# Fitting a nanobody to the helical face of NinB

The site on the NinB protein from Dyadobacter posed a problem of mixed chemistry. Its helices carry aspartates, which are costly to bury without hydrogen-bond partners, right beside hydrophobic side chains that gain from being covered, and more nonpolar surface lies on the adjoining strands. A binder had to accommodate both within a small area.

Target sequence: MEQTFIIANEQVRKNAMSALMDAPIGSGVSFTKKKKTRQQEKYLHVIINIICKHNGADPDDLKDDIKIPILGFTEHTHNGNTYVRVKSSKHISDDQYGKLIDAALIVADFLNIKIHPPSYYGYQFHDPRS

Starting nanobody (VHH): QVQLVESGGGLVQAGGSLRLSCAASGIDFPKLQFAWYRQDPGKQRALVARIFHSHLKTYDDSVKGRFTISRDNAKNTVHLQMNSLKPEDTAVYYCNAQEFLSGNEYWGQGTQVTVSS

This is the structural model for those sequences.
């Protein structure tokens, strides 16, 4: 399972060290410069990966299951068959990402999977719904 | 209005199979998660199987390996394939749809499944 931390303070450093101590032999570890990637997107990926590890589900399949109710869908026809795809969106708003995270957490709750809060990983994001 | 209509129930001998179907209308089908519940006389409805949107599925331990939930988003239908049926599977089965974030639920009328020895 891939985990990523932004070491913004000493508590997050401690959390990262705890995760390293629990990592199985053969795990890879890397240190990279902080990216400007949206922190909500990173946290969503953390949740999805944890669920898939517990359940064995394909991560892309789970992403679709979470995204369709939030982003919508389109219908496409191929060889006479109609199928549904997640609506293409290059610019997911902060509000939409918040809903995607909520949906992923709801899935985890149904499966009795504990998910660490964003602060455990060093993520901070504005939640306009609170 | 959301409408869920179950079909496929009936009488079957132990060891046999049934396929329950739930036709959904008046809904934005891909935005809903679906489940099958069962109800025994005098008891509350109990979850049998859930499919979140297309891929992630969960089952009650008593039906794992015997029942399969699926959905066909093109036809707005949900199915429960019931194999290796036992008399203990006798119940009224209900189709359930739930909006993800709001939690709003919709129920079908139920279909009777009876498994004889």
């Amino acid at each position: 399972m891939e985990q990523t931390f932004i070491i913004a303070n000493e508590q997050v450093r401690k959390n990262a060290m705890s995760a390293l101590m629990d990592a199985p032999i053969g795990s890879g570890v890397s240190f990279t410069k902080k990216k400007k990637t949206r922190q909500q997107e990173k946290y969503l990926h953390v949740i999805i990966n944890i669920i898939c590890k517990h359940n064995g589900a394909d991560p892309d399949d789970l992403k679709d299951d979470i995204k369709i109710p939030i982003l919508g869908f389109t219908e496409h026809t191929h060889n006479g068959n109609t199928y549904v795809r997640v609506k293409s969106s290059k610019h997911i708003s902060d509000d939409q990402y918040g809903k995607l995270i909520d949906a992923a957490l709801i899935v985890a709750d149904f499966l009795n999977i504990k998910i660490h809060p964003p602060s455990y990983y060093g993520y901070q994001f504005h939640d306009p719904r609170s | 209005q959301v409408q869920l209509v179950e079909s496929g129930g009936g009488l079957v001998q132990a060891g046999g199979s049934l396929r329950l179907s739930c036709a959904a209308s008046g809904i934005d089908f891909p935005k809903l998660q679906f489940a099958w519940y069962r109800q025994d006389p005098g008891k509350q409805r109990a979850l049998v199987a859930r499919i979140f949107h297309s891929h992630l599925k969960t089952y009650d331990d008593s039906v794992k390996g015997r029942f399969t939930i699926s959905r066909d988003n093109a036809k707005n239908t949900v199915h429960l394939q019931m194999n290796s049926l036992k008399p203990e599977d006798t119940a009224v089965y209900y189709c359930n749809a739930q909006e993800f974030l709001s939690g709003n639920e919709y129920w079908g009328q139920g279909t009777q499944v009876t498994v004889s020895s």

Residues are numbered sequentially along each chain, without an antibody numbering scheme. The structures and binding outcomes described here all came from a predictive model, and none was measured. Each candidate was built on the best design so far, called the baseline, and compared with it.

## 1. F100S+L101I

Both mutations fell in CDR3. The binder's F100 had lain against target P69, A103, I106 and V107, while L101 touched target I70, K99 and D102. The pair was predicted to be damaging and was dropped.

The model could no longer place the nanobody reliably. Serine probably left a hydrophobic patch uncovered, but the differently branched isoleucine may also have contributed.

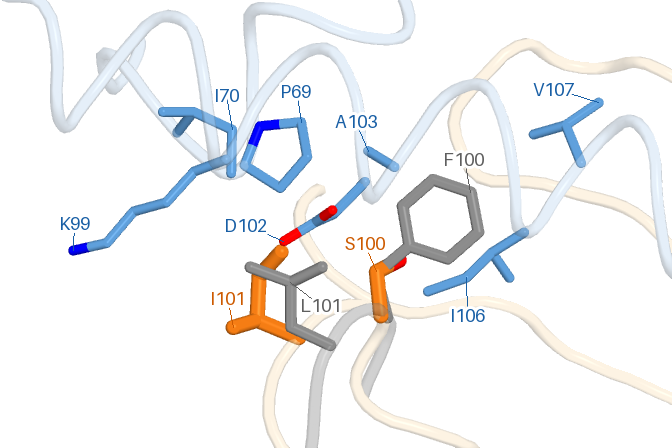
F100S+L101I near target P69, I70, A103, I106 and V107, with old side chains in gray, new ones in orange and target residues in blue. Throughout, dashed lines are the polar contacts of just the one model drawn; a bond that most other predictions lack is treated as absent in the text.

## 2. L56V

In CDR2, L56 had engaged the target only through a hydrogen bond from its backbone to D65. Shortening it to valine was predicted to be damaging, so the starting design remained the baseline.

No dependable binding geometry emerged, leaving no contacts to explain the result. Valine branches close to the backbone and may have suited this version of the loop poorly.

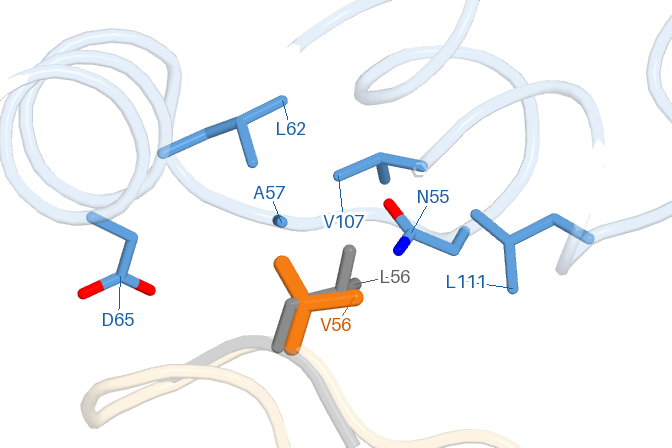
L56V beside target N55, A57, L62, D65, V107 and L111.

## 3. S54Q

S54, also in CDR2, had likewise bonded to target D65 through its backbone. Glutamine here was predicted to be advantageous and entered the baseline.

Q54 kept that bond, reached target I68 and hydrogen-bonded to the backbone of target V84. Elsewhere, binder D28 met target F73, and binder H55 gained contact and a hydrogen bond with target D64. The longer side chain probably helped by spanning the gap between helix and strand with a polar tip.

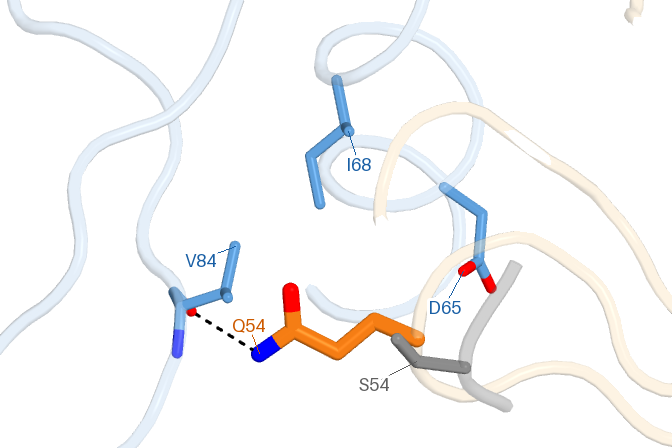
S54Q with target D65, I68 and V84.

## 4. P30I+H55K

P30 in CDR1 had rested on target F73 and V84. H55 in CDR2 had touched target D61 and D64, hydrogen-bonding to D64 and, through its backbone, to D65. The combination was predicted to be severely damaging and was discarded.

I30 kept the proline's partners, and K55 formed a salt bridge with D61 and retained the backbone bond. However, D64 was released, and binder D28, N73 and A74 lost their contacts with the target strands. Either mutation could have shifted the fit, and the new charge pair evidently did not compensate.

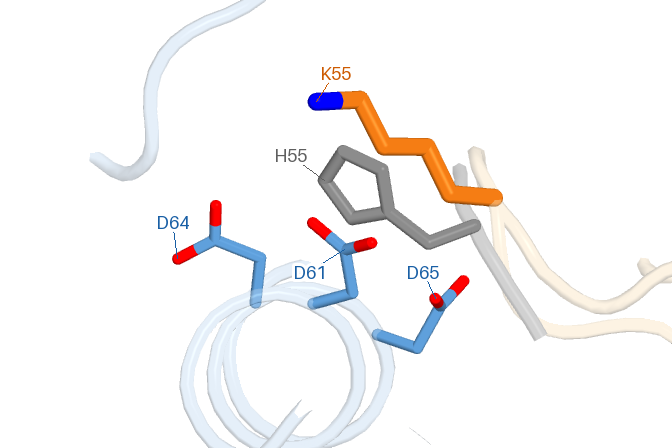
The H55K mutation of this pair, with target D61, D64 and D65.

## 5. G103R

G103 in the binder's CDR3 had made no consistent contact with the target. Arginine was predicted to be tolerated, with essentially no change, and was not kept.

R103 formed a salt bridge with target D109. At the edge of an interface, such a pair may only repay the cost of displacing water and ordering a flexible side chain.

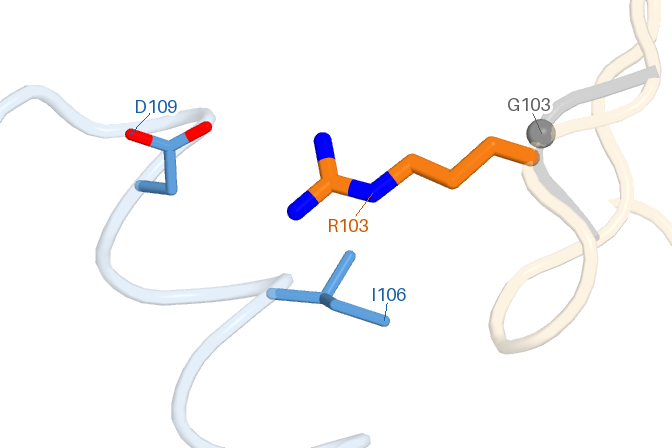
G103R near target I106 and D109.

## 6. L56Y

This candidate put an aromatic ring in place of binder L56, whose contribution was still its backbone bond to target D65. The prediction was that tyrosine would be damaging, and leucine stayed.

Y56 kept the bond, added one to target N55 and touched target A57, L62, D65 and V107, while binder Q54 settled against target V84. Yet binder H55 lost target D64, and binder D28 lost target F73. The bulky ring may have won its contacts by displacing its neighbors.

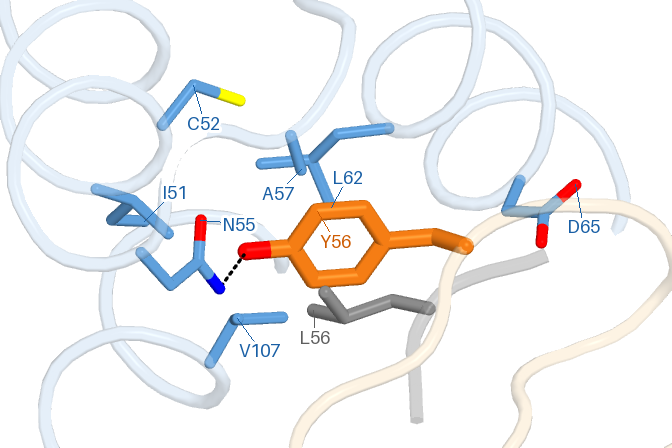
L56Y among target N55, A57, L62, D65 and V107.

## 7. H53I

H53 in CDR2 had lain against target I68 and P69 and hydrogen-bonded with D65, both through its own backbone and to the aspartate's. Replacing it with isoleucine was predicted to be advantageous, and the mutation was carried forward.

I53 gave up those hydrogen bonds and nestled against D65, I68 and P69. Binder F52 moved from target D65 to L111, and binder H55 drew against D65. Binder Q54 exchanged its I68 contact and its bond to the V84 backbone for nonpolar contact with V84. An aliphatic side chain probably matched the I68 and P69 surface better than a polar imidazole did.

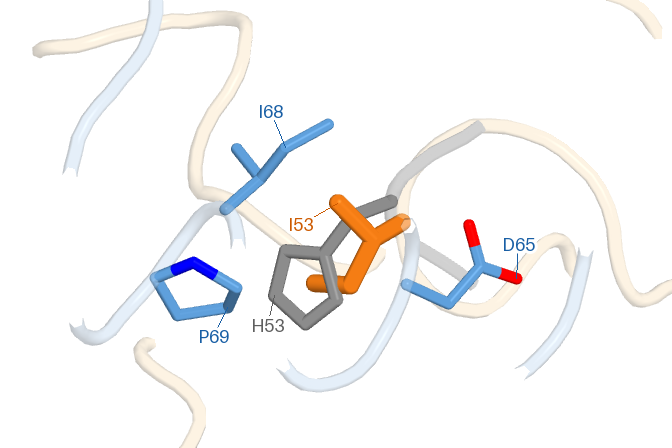
H53I with target D65, I68 and P69.

## 8. P30L

Binder P30, still resting on target F73 and V84, was changed to leucine. This was predicted to be damaging and was set aside.

L30 touched the same residues, and binder Q54 regained target I68. However, binder K31 lost target F73, binder F52 lost target L111, and framework N73 lost target V84. Since the candidate containing I30 had also shed nearby contacts, proline's compact, rigid ring may have been positioning CDR1.

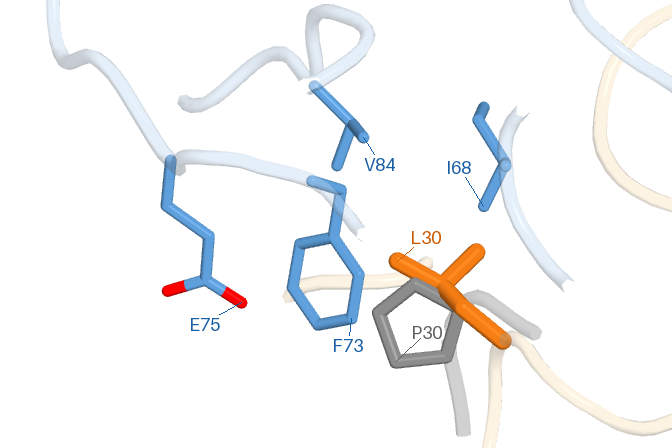
P30L near target I68, F73, E75 and V84.

## 9. L56V

Valine was tried again at binder position 56, now alongside I53 and Q54. The leucine still offered only its backbone bond to target D65. In this setting the mutation was predicted to be advantageous, and it joined the baseline.

V56 preserved the bond and fitted against target A57, D61 and L62, while binder Q54 recovered target I68. The same substitution had been unfavorable in candidate 2, so its effect depended on the neighboring residues. The mutations at 53 and 54 had plausibly reseated CDR2 so that a short, branched side chain could fit.

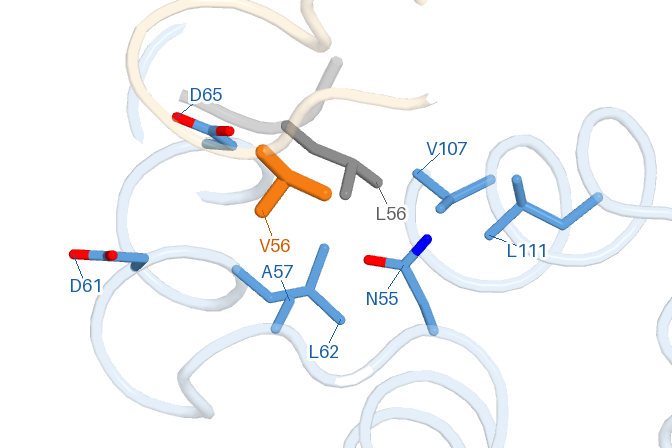
L56V with target N55, A57, D61, L62 and D65.

## 10. Q54M

Binder Q54 had been touching target I68 and V84, with its backbone bonded to D65. Methionine, similar in length but nonpolar, was predicted to be damaging, so glutamine was retained.

M54 reproduced those contacts, and the differences lay elsewhere. Binder K31 lost target P69 and F73, binder H55 shifted its side chain from target D65 to D64, and binder F52 touched D65 again. The contacts gave no clear cause, though an amide may suit this spot better than a thioether.

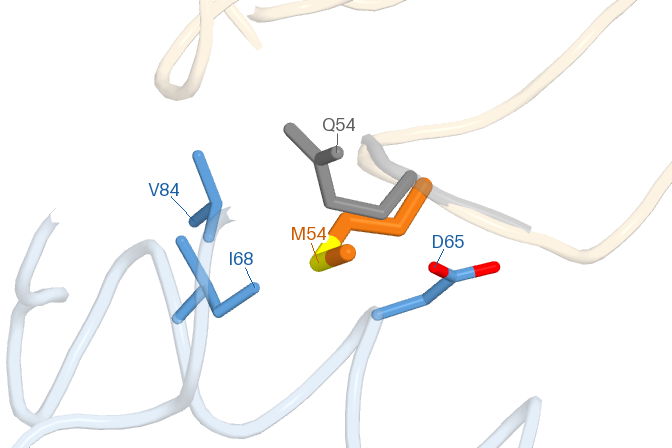
Q54M with target D65, I68 and V84.

## 11. F52S+F100L

Both mutations replaced binder phenylalanines. F52 in CDR2 had covered target V107, F110 and L111, and F100 had covered target P69, A103, I106 and V107. Together they were predicted to be heavily damaging, and the baseline stood.

The model found no trustworthy arrangement for the complex. Removing both rings probably hollowed out the hydrophobic center of the interface, although their separate shares could not be assigned.

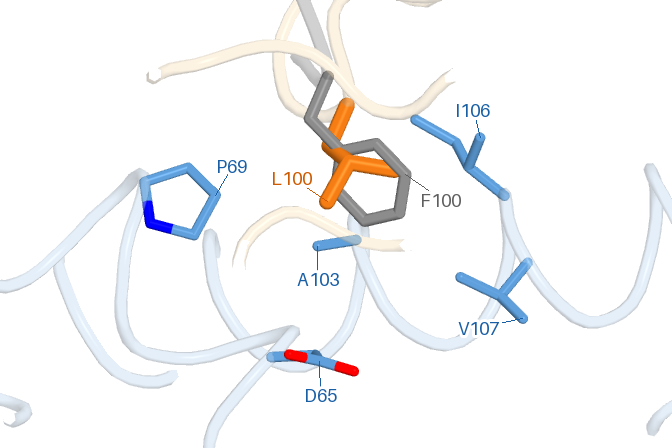
The F100L mutation of this pair, near target P69, A103, I106 and V107.

## 12. V56A+L101I

Binder V56 had touched target A57, D61 and L62 and bonded through its backbone to D65. Binder L101 had lain against target I70, K99 and A103. A strongly damaging effect was predicted, and neither mutation was kept.

Again the binding geometry was uncertain. Alanine may have been too small to fill the valine's place, or isoleucine the wrong shape for the leucine's. L101I had now appeared in two unfavorable pairs, but had not been tested alone.

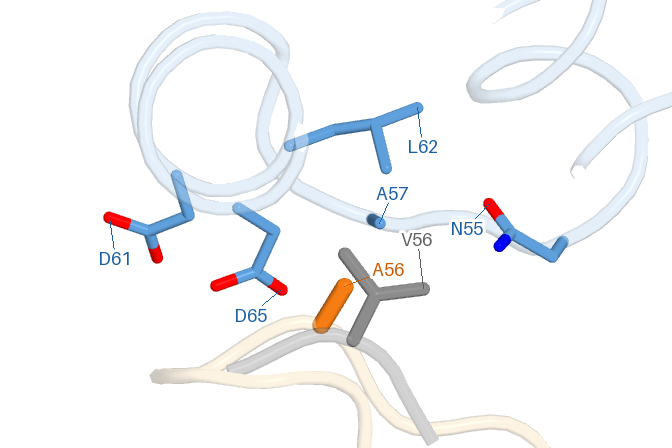
The V56A mutation of this pair, near target A57, D61, L62 and D65.

## 13. F52H

Histidine offered a smaller, more polar ring in place of binder F52, which had spanned target V107, F110 and L111. This single mutation was predicted to be very damaging and was rejected.

H52 reached only F110, and binder V56 lost target D61. Aromatic character alone was apparently insufficient, and the patch seemed to need phenylalanine's size and hydrophobicity.

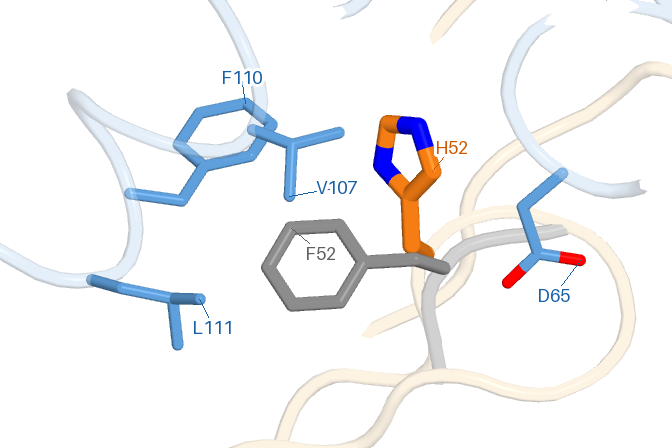
F52H with target D65, V107, F110 and L111.

## 14. Q98V+G103R

In CDR3, Q98 had only grazed target F110, and G103 still had no regular partner. The two mutations together were predicted to be advantageous, and both were adopted.

V98 sat against F110, while R103 lay along target I106 and formed a salt bridge with target D109. Arginine alone had been neutral on an earlier baseline, which made the valine's nonpolar contact a tempting explanation. Q98V was never isolated, however, and the arginine's contacts had also changed, so the gain belonged to the pair.

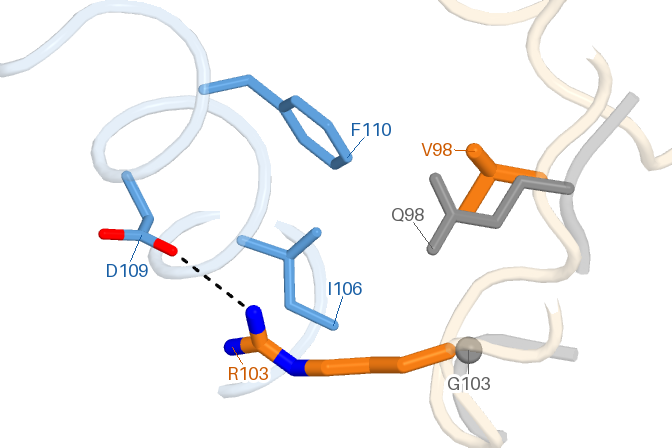
Q98V+G103R with target I106, D109 and F110.

## 15. L101R

Binder L101 had been in contact with target I70, K99, D102 and A103. Arginine was predicted to be tolerated, leaving matters about even, and the baseline kept leucine.

R101 lost the leucine's contacts and brought its positive charge near target K99, while binder R103 gained a salt bridge with target D102. These effects may have roughly cancelled.

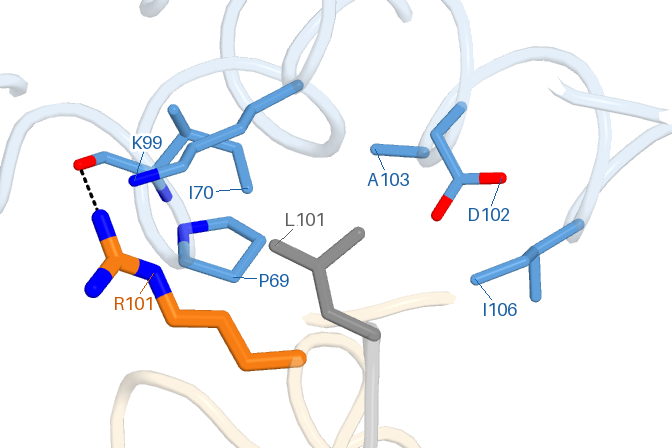
L101R near target I70, K99, D102 and A103.

## What this target wants from a binder

The best design was candidate 14, carrying H53I+S54Q+L56V+Q98V+G103R. It was predicted to be far better than the starting nanobody, and its interface was modelled with confidence.

Final nanobody: QVQLVESGGGLVQAGGSLRLSCAASGIDFPKLQFAWYRQDPGKQRALVARIFIQHVKTYDDSVKGRFTISRDNAKNTVHLQMNSLKPEDTAVYYCNAVEFLSRNEYWGQGTQVTVSS

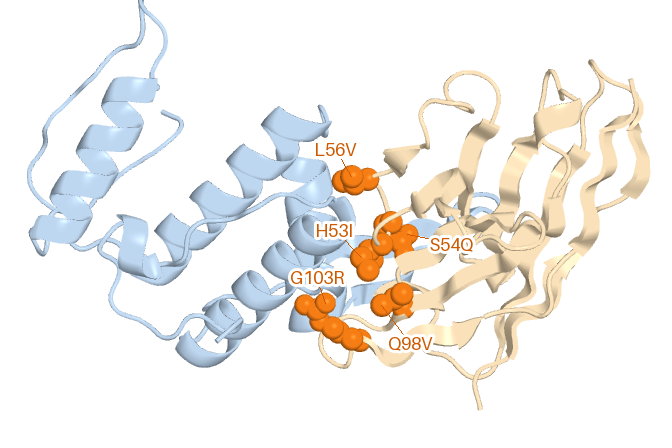
The final complex, with the target in pale blue, the binder in pale orange and side chains that differ from the start as orange spheres.

The predictions favored a hydrophobic center, with binder F52 over target V107, F110 and L111, and binder F100 over target P69, A103, I106 and V107. The evidence for phenylalanine was direct at 52, whereas 100 was only changed in pairs.

Around target D65, they favored backbone hydrogen bonds from binder residues 54 to 56, with aliphatic isoleucine at 53, a long polar glutamine at 54 and histidine retained at 55. Compact valine suited 56 only once the neighboring mutations were present. At the edges, they favored proline at binder position 30 against target F73 and V84, and binder V98 together with R103 against target F110, I106 and D109. Position 101 accepted leucine or arginine.

The predictions argued against shrinking the central phenylalanines or making them polar, and against leucine at 30, methionine at 54 and tyrosine at 56. A new salt bridge or a wider set of contacts did not by itself signal a better design, particularly when other parts of the binder lost their hold on the target.